# Side-chain preferences at the interface of a minibinder and a Lachnospiraceae cytoskeletal protein

A loop arginine, positively charged and close to a patch of leucines, is the most distinctive residue of the site studied here. The target is a polymer-forming cytoskeletal protein from Lachnospiraceae, and its partner is a helical minibinder of 65 residues. All structures and effects described come from a structure prediction model, and real binding may differ.

Target sequence: MTSIAHPQFPWLHRIRALVDVNEAVPKGTLGGFVEYEQNLSQEGSCWIYDQAICCERAVVERSAGLFQEAIAKGDALLTGTAVMYQTSIAEESCRILAGEVWNMAHIRGFAKITAAKETGDAPLILGNSLVFGNVCGKVLVRGNVLPSRNVENQTQELLVFRGGDSIHKVNESKKKTKSKKQPER

Starting binder sequence: MSKAMKSFLELILANDEDFADYIKKNNEGSKESKEKALKVLVKMMKKEFPEFSEEDLEEVIKEFL

The two are predicted to dock like this:
Amino acid sequence: MTSIAHPQFPWLHRIRALVDVNEAVPKGTLGGFVEYEQNLSQEGSCWIYDQAICCERAVVERSAGLFQEAIAKGDALLTGTAVMYQTSIAEESCRILAGEVWNMAHIRGFAKITAAKETGDAPLILGNSLVFGNVCGKVLVRGNVLPSRNVENQTQELLVFRGGDSIHKVNESKKKTKSKKQPER
Amino acid sequence: MSKAMKSFLELILANDEDFADYIKKNNEGSKESKEKALKVLVKMMKKEFPEFSEEDLEEVIKEFL
């Protein structure tokens, strides 16, 4: 934690790497902002980038990261390989162990975001999704996940969730039309 | 764009009937035809998936052309 205060929130201070943290964060690199040293684990490869904020009792640990203008606050935990981008927010008592949160999505309540145990695939949460429930595995979330909801996909097929009862698997047979390996010869 | 986002986009595009049909019609086209197809496909997919940026869509769609 440096003496560089956040321009709007003077109790938040910019971080600086005291050691090489990962390939993108060599010793001396300035990062985003924290309120307390405990907001960012001193172990692992985790980092807070750009103008991102981790404050209150929120914690970023292991290989997790906050980028751009993402915010973790409340009692939120980002751990494992979890990453957040753009203007996404994690707050309240949520736990993000894997996956990616983009755009303006909000992870709140007691949401738990996890990877599929057997495949390692993790959710991609987009748009302005408001997520209170649980999401596990290869799921594209484009809608709100209510507190009682558990959206789980342990398969390698992509599951698209748009909120409520709007959920479907992407047709696996179309994977053979993945012509990007097709030579331009 | 992250590797995960790219992977999800590739699966979505490969399984989209309208996208696949358009690619099939323009797969044998000239460089000019491919550039025109790219613009059409980016607009088509941006309308369906506004959460992705046009840059990200363009990057992935190019791989199918």

Initially, the binder's first helix lies across target Trp102, Leu124, Leu140 and Leu158, while the end of its third helix and the following loop meet target Leu126 and Arg142. Each round mutates the parent sequence, meaning the best binder so far, and mutations are carried forward only when predicted affinity is higher.

## The first helix and the loop facing target Arg142

Round 1 makes p.Phe8Tyr in the first helix, where the phenylalanine rests against target Leu124, Lys138, Leu140 and Leu158. Predicted affinity is higher, and the mutation is kept. Tyrosine gives up Leu140 but retains the other contacts and hydrogen-bonds to the backbone of target Ala122. Its hydroxyl probably anchors a ring that already suits this largely nonpolar surface.

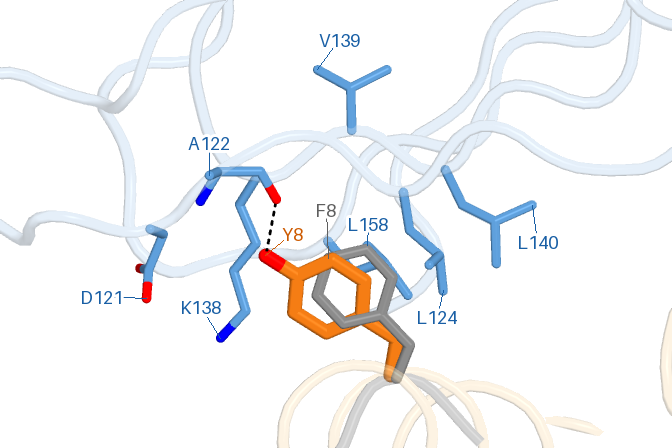
The p.Phe8Tyr mutation, with the old side chain in gray, the new one in orange and target residues, including Ala122, Leu124 and Lys138, in blue. The close-ups each come from a single predicted structure, whose polar contacts are dashed; the discussion ignores those that don't recur across predictions.

In round 2, p.Glu51Asp shortens a loop residue that forms a salt bridge with target Arg142, touches Leu126 and Gly127, and hydrogen-bonds through its backbone to Asn103. Predicted affinity is far lower, and the model cannot place the binder reliably. Since the charge is conserved, the reach of the side chain seems to matter.

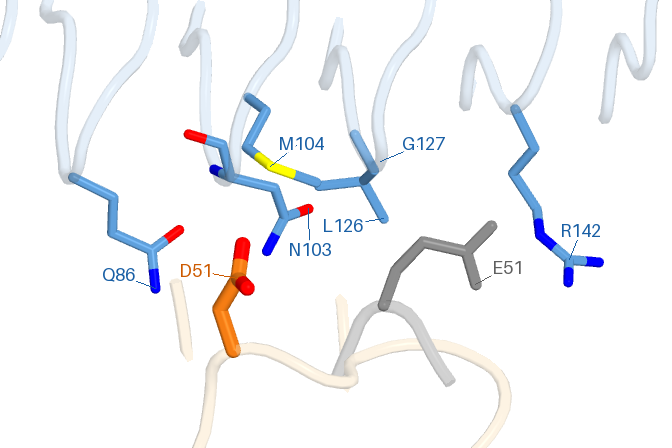
The p.Glu51Asp variant overlaid on the earlier pose, with target Asn103, Leu126 and Arg142.

Round 3 introduces p.Ala4Lys at a first-helix alanine that only grazes target Glu100. Predicted affinity is essentially unchanged, so alanine stays. The binder shifts and the lysine lies against target Glu100 and Ala122, but the opposite charges form no salt bridge.

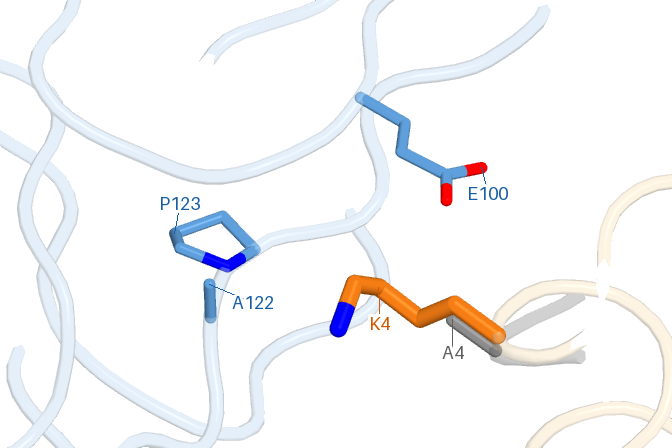
The p.Ala4Lys mutation beside target Glu100, Ala122 and Pro123.

Round 4 pairs p.Ala4Leu, at the same lightly engaged alanine, with p.Ile12Leu, whose isoleucine contacts target Leu158. The pair gives much lower predicted affinity. No dependable arrangement emerges, and this round cannot separate the two effects.

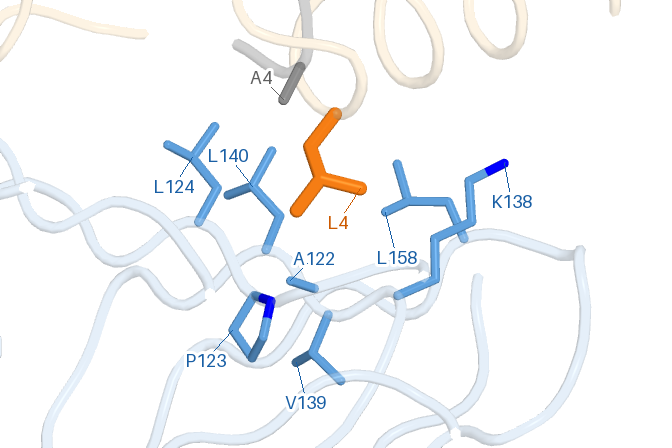
The p.Ala4Leu mutation, shown with target Ala122, Pro123 and Leu124.

Round 5 combines p.Ser2Arg, p.Asn15Ser, p.Glu48Tyr and p.Phe49Trp. In the parent sequence, Ser2 hydrogen-bonds to target Glu100, and Asn15 touches target Val170 and Asn171. The Glu48 backbone and the Phe49 ring both engage target Arg142. Predicted affinity drops sharply, and the binder's position becomes uncertain. Any of these separate contact points could be responsible.

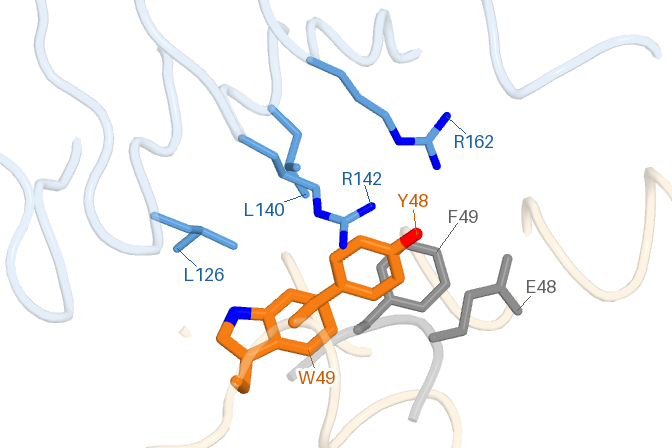
The p.Glu48Tyr and p.Phe49Trp mutations overlaid on the earlier pose, with target Leu126, Leu140 and Arg142.

## The amino terminus and the Tyr8 contact

Round 6 tests p.Ser2Tyr alone, replacing the serine that bonds to target Glu100. Predicted affinity is far lower, with no trustworthy model of the complex. A plausible reading is that the small serine holds its hydroxyl at a distance that the bulky tyrosine cannot reproduce.

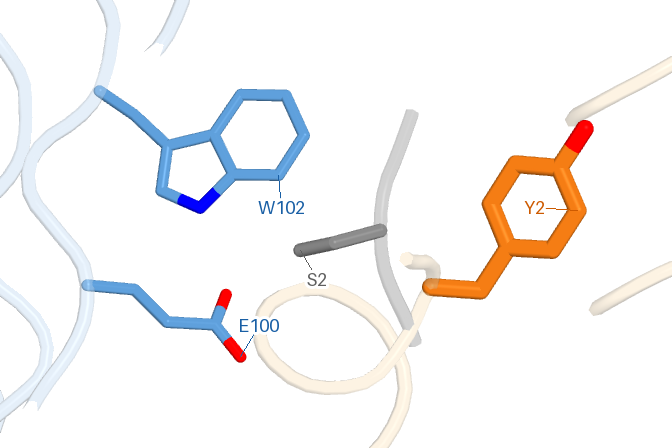
The p.Ser2Tyr mutation with target Glu100 and Trp102.

In round 7, p.Ser2Val accompanies p.Tyr8Trp, changing the residues that hydrogen-bond to target Glu100 and Ala122, respectively. The result is a much lower predicted affinity and an unresolved placement. Both hydroxyls disappear and the indole may crowd its neighbours, although neither mutation can be blamed individually.

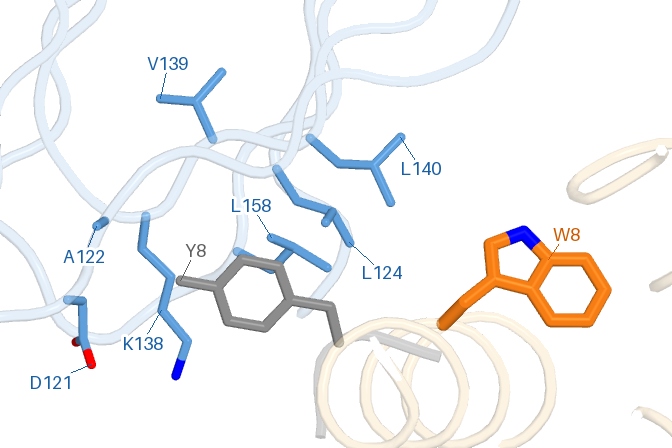
The p.Tyr8Trp mutation overlaid on the earlier pose, with target Ala122, Leu124 and Lys138.

Round 8 applies p.Tyr8Asp and p.Glu51Tyr to the ring lying on target Leu124 and Leu158 and the acid paired with target Arg142. Predicted affinity falls steeply, and the model finds no convincing fit. Putting a charge among leucines while removing one beside an arginine is probably unfavorable at both places.

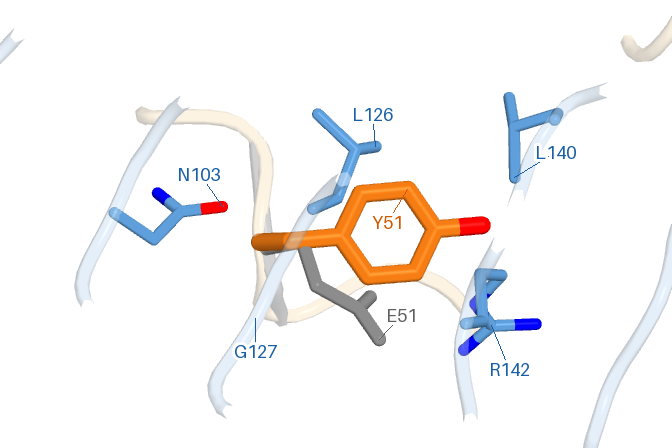
The p.Glu51Tyr mutation overlaid on the earlier pose, with target Asn103, Leu126 and Arg142.

## The leucine patch and its margins

Round 9 brings together p.Ala4Met and p.Ile12Val, at the alanine skimming target Glu100 and the isoleucine against target Leu158. Predicted affinity is higher, and both enter the parent sequence. In a shifted pose, Met4 reaches target Glu100, Ala122 and Leu124, whereas Val12 only brushes target Leu140, Leu158 and Val160. Binder Leu11 and Asn15 gain packing against target Lys175 and Lys174, respectively. The flexible methionine may fill unused space, or the smaller valine may let the helix settle differently.

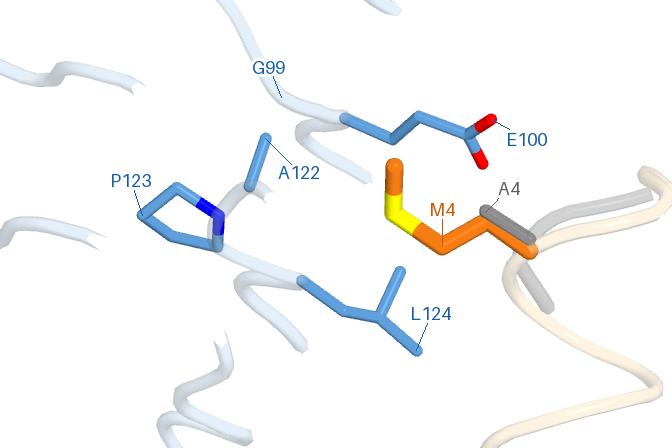
The p.Ala4Met mutation with target Glu100, Ala122 and Leu124.

With p.Glu51Ile, round 10 makes the salt-bridge partner of target Arg142 nonpolar. Predicted affinity is much lower. Isoleucine touches target Asn103, Leu126 and Gly127, but the salt bridge and the hydrogen bond to Asn103 are gone, as is the bond from binder Asn15 to the backbone of target Asn171. Nonpolar contact apparently cannot replace these polar interactions.

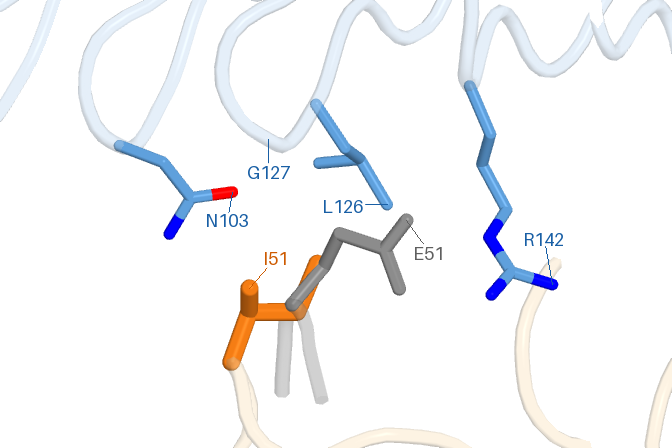
The p.Glu51Ile mutation with target Asn103, Leu126, Gly127 and Arg142.

Round 11 isolates p.Val12Leu, enlarging a residue in light contact with target Leu140, Leu158 and Val160. A far lower predicted affinity follows, and the binder has no well-defined position. Leucine may be hard to accommodate with the rest of this particular sequence.

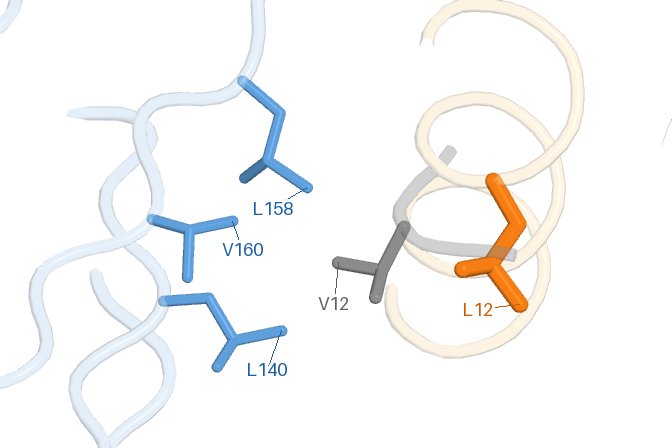
The p.Val12Leu mutation with target Leu140, Leu158 and Val160.

Round 12 repeats p.Val12Leu alongside p.Met4Leu, p.Met5Arg and p.Phe49Tyr. Beforehand, Met4 meets target Glu100, Ala122 and Leu124, Met5 lies on target Trp102 and Leu124, and Phe49 leans on target Arg142. Predicted affinity is about level, and the parent sequence stands. Leu4 loses target Ala122, Arg5 and Tyr49 keep their predecessors' partners, and Leu12 touches target Leu140. Something among the accompanying mutations evidently offsets the cost of Leu12, but the contacts do not show how.

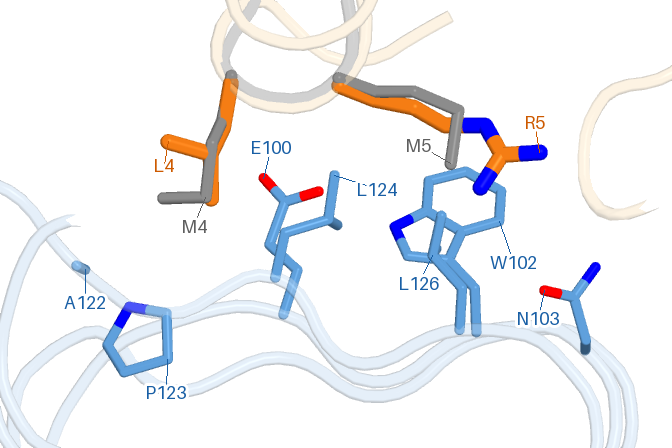
The p.Met4Leu and p.Met5Arg mutations with target Glu100, Trp102 and Leu124.

Round 13 comprises p.Met4Arg, p.Asn27Tyr, p.Glu28Asp and p.Glu51Asp. Binder Met4 and Glu51 engage target Glu100 and Arg142, respectively, while loop residues 27 and 28 have no lasting target contact. Predicted affinity is far lower. Arg4 gains a salt bridge to target Glu100 but leaves Leu124. Asp51 still pairs with target Arg142, yet loses the Asn103 hydrogen bond and the packing against Leu126 and Arg142. As in round 2, charge alone seems insufficient at position 51, though the other mutations may contribute.

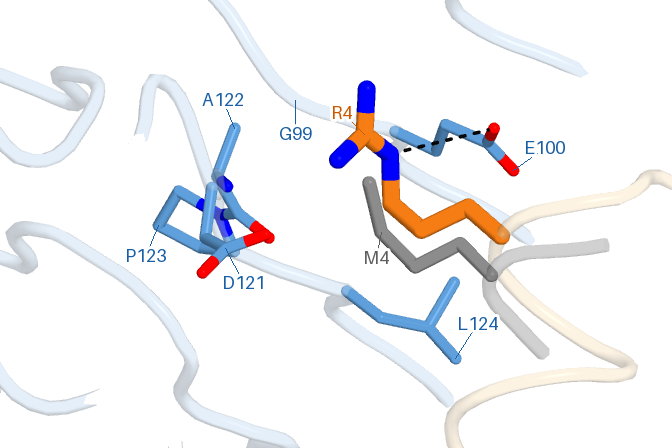
The p.Met4Arg mutation with target Glu100, Ala122 and Leu124.

In round 14, p.Val12Leu is joined by p.Glu10Trp, p.Phe52Ile and p.Phe64Asp. Binder Val12 sits loosely over the leucine patch, Glu10 just reaches target Lys175, Phe52 rests on target Leu126, and Phe64 has no steady partner on the target. Predicted affinity is lower. Leu12 contacts target Leu140 and Leu158, but Trp10 and Asp64 merely graze target Lys178. Ile52 scarcely meets target Leu126, and Glu51 stops packing against target Arg142, suggesting that the Phe52 ring helps to seat this loop.

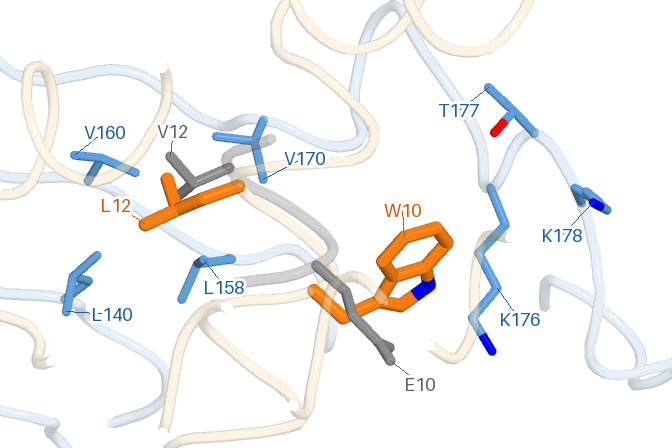
The p.Val12Leu and p.Glu10Trp mutations with target Leu140, Leu158 and Lys178.

Round 15 makes p.Tyr8His, exchanging the ring that hydrogen-bonds to target Ala122 for a smaller one. Predicted affinity is much lower. Histidine touches the same target residues as the original phenylalanine and likewise lacks the Ala122 bond. It is probably too short to reach that backbone and rather polar for the surrounding leucines.

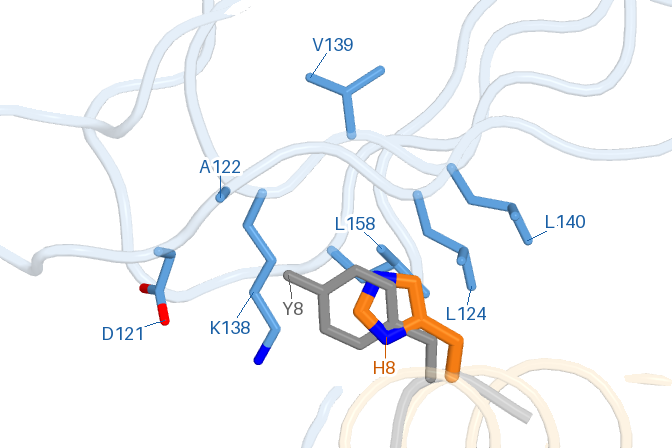
The p.Tyr8His mutation with target Ala122, Leu124, Leu140 and Leu158.

## The third helix and its adjoining loop

Round 16 places p.Met45Tyr in the third helix, at a residue without persistent target contact. There is no appreciable change in predicted affinity, and methionine is retained. The tyrosine does not engage the target either, which probably explains the indifference.

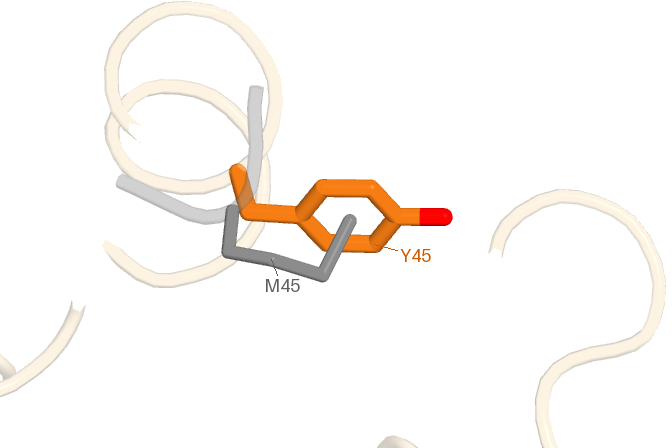
The p.Met45Tyr mutation, with no target residue near enough to draw.

Round 17 combines p.Val12Leu, p.Glu28Asp, p.Glu48Trp and p.Phe49Tyr. In the parent sequence, Val12 brushes the leucine patch, Glu28 has no stable target contact, and the Glu48 backbone and Phe49 ring meet target Arg142. Predicted affinity is higher, and all four are carried forward.

The binder shifts, setting Leu12 against target Leu140 and Leu158. Trp48 keeps the backbone bond to target Arg142 and, with Tyr49, lies against target Arg185, which also gains salt bridges from binder Asp16 and Asp18. Aromatic rings and carboxylates both suit arginine, and may outweigh the loss of the Leu11 contact with target Lys175 and the Asn15 bond to target Asn171. Both variants that carry Leu12 without penalty also carry Tyr49, although no round isolates that pairing.

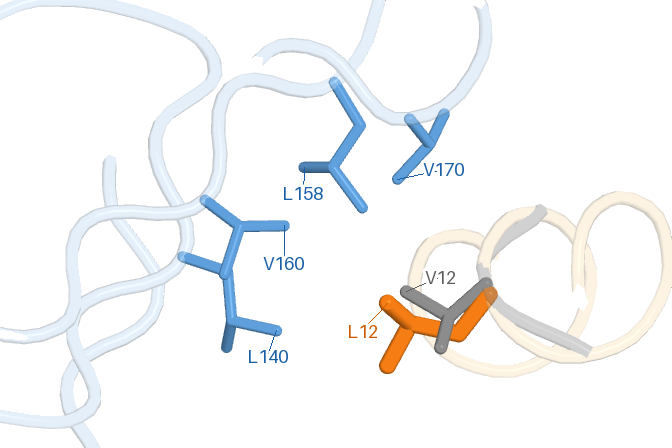
The p.Val12Leu mutation with target Leu140, Leu158 and Val160, the earlier binder being overlaid on the variant's pose.

Round 18 introduces p.Glu51Trp at the glutamate contacting target Asn103, Leu126 and Arg142. Predicted affinity is far lower. Tryptophan preserves the packing and the backbone bond to Asn103 but cannot form the salt bridge, and binder Trp48 loses its backbone bond to target Arg142. Position 51 therefore appears to need charge as well as reach.

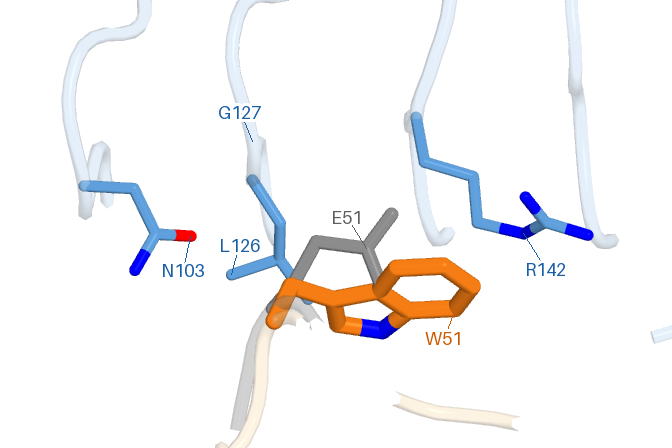
The p.Glu51Trp mutation with target Asn103, Leu126 and Arg142.

## The interface as a whole

The best design is that of round 17, with a far higher predicted affinity than the starting binder. Its net changes are p.Ala4Met, p.Phe8Tyr, p.Ile12Leu, p.Glu28Asp, p.Glu48Trp and p.Phe49Tyr.

Final binder sequence: MSKMMKSYLELLLANDEDFADYIKKNNDGSKESKEKALKVLVKMMKKWYPEFSEEDLEEVIKEFL

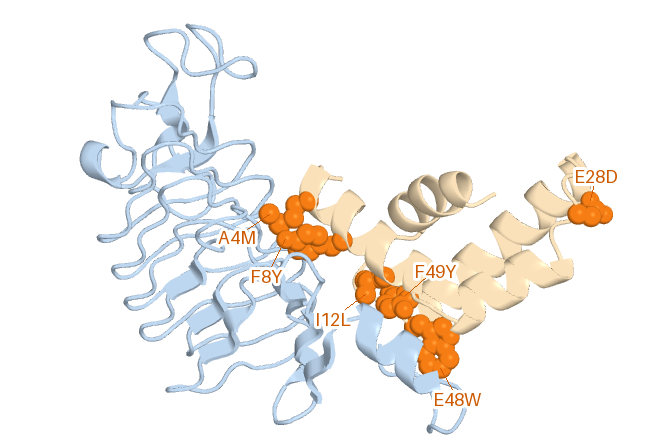
The final complex, with the target in pale blue, the binder in pale orange and side chains that differ from the start as orange spheres.

The predictions most clearly favor tyrosine at binder position 8, covering target Leu124 and Leu158 while bonding to the Ala122 backbone, and glutamate at position 51, pairing with target Arg142. They also support keeping the small, polar Ser2 beside target Glu100 and, less directly, the aromatic Phe52 on target Leu126.

Other preferences rest on combined mutations. These include a flexible, nonpolar methionine at position 4 and aromatic residues at 48 and 49, which join binder Asp16 and Asp18 around target Arg185. Position 12 takes an aliphatic side chain whose best size depends on context, so leucine is favored only with suitable accompanying changes.

The predictions argue against shortening or neutralizing Glu51, removing the Tyr8 hydroxyl, and placing a bulky residue at position 2. Overall, they favor nonpolar coverage of the target's leucines, bordered by polar groups of just the length needed to meet their partners.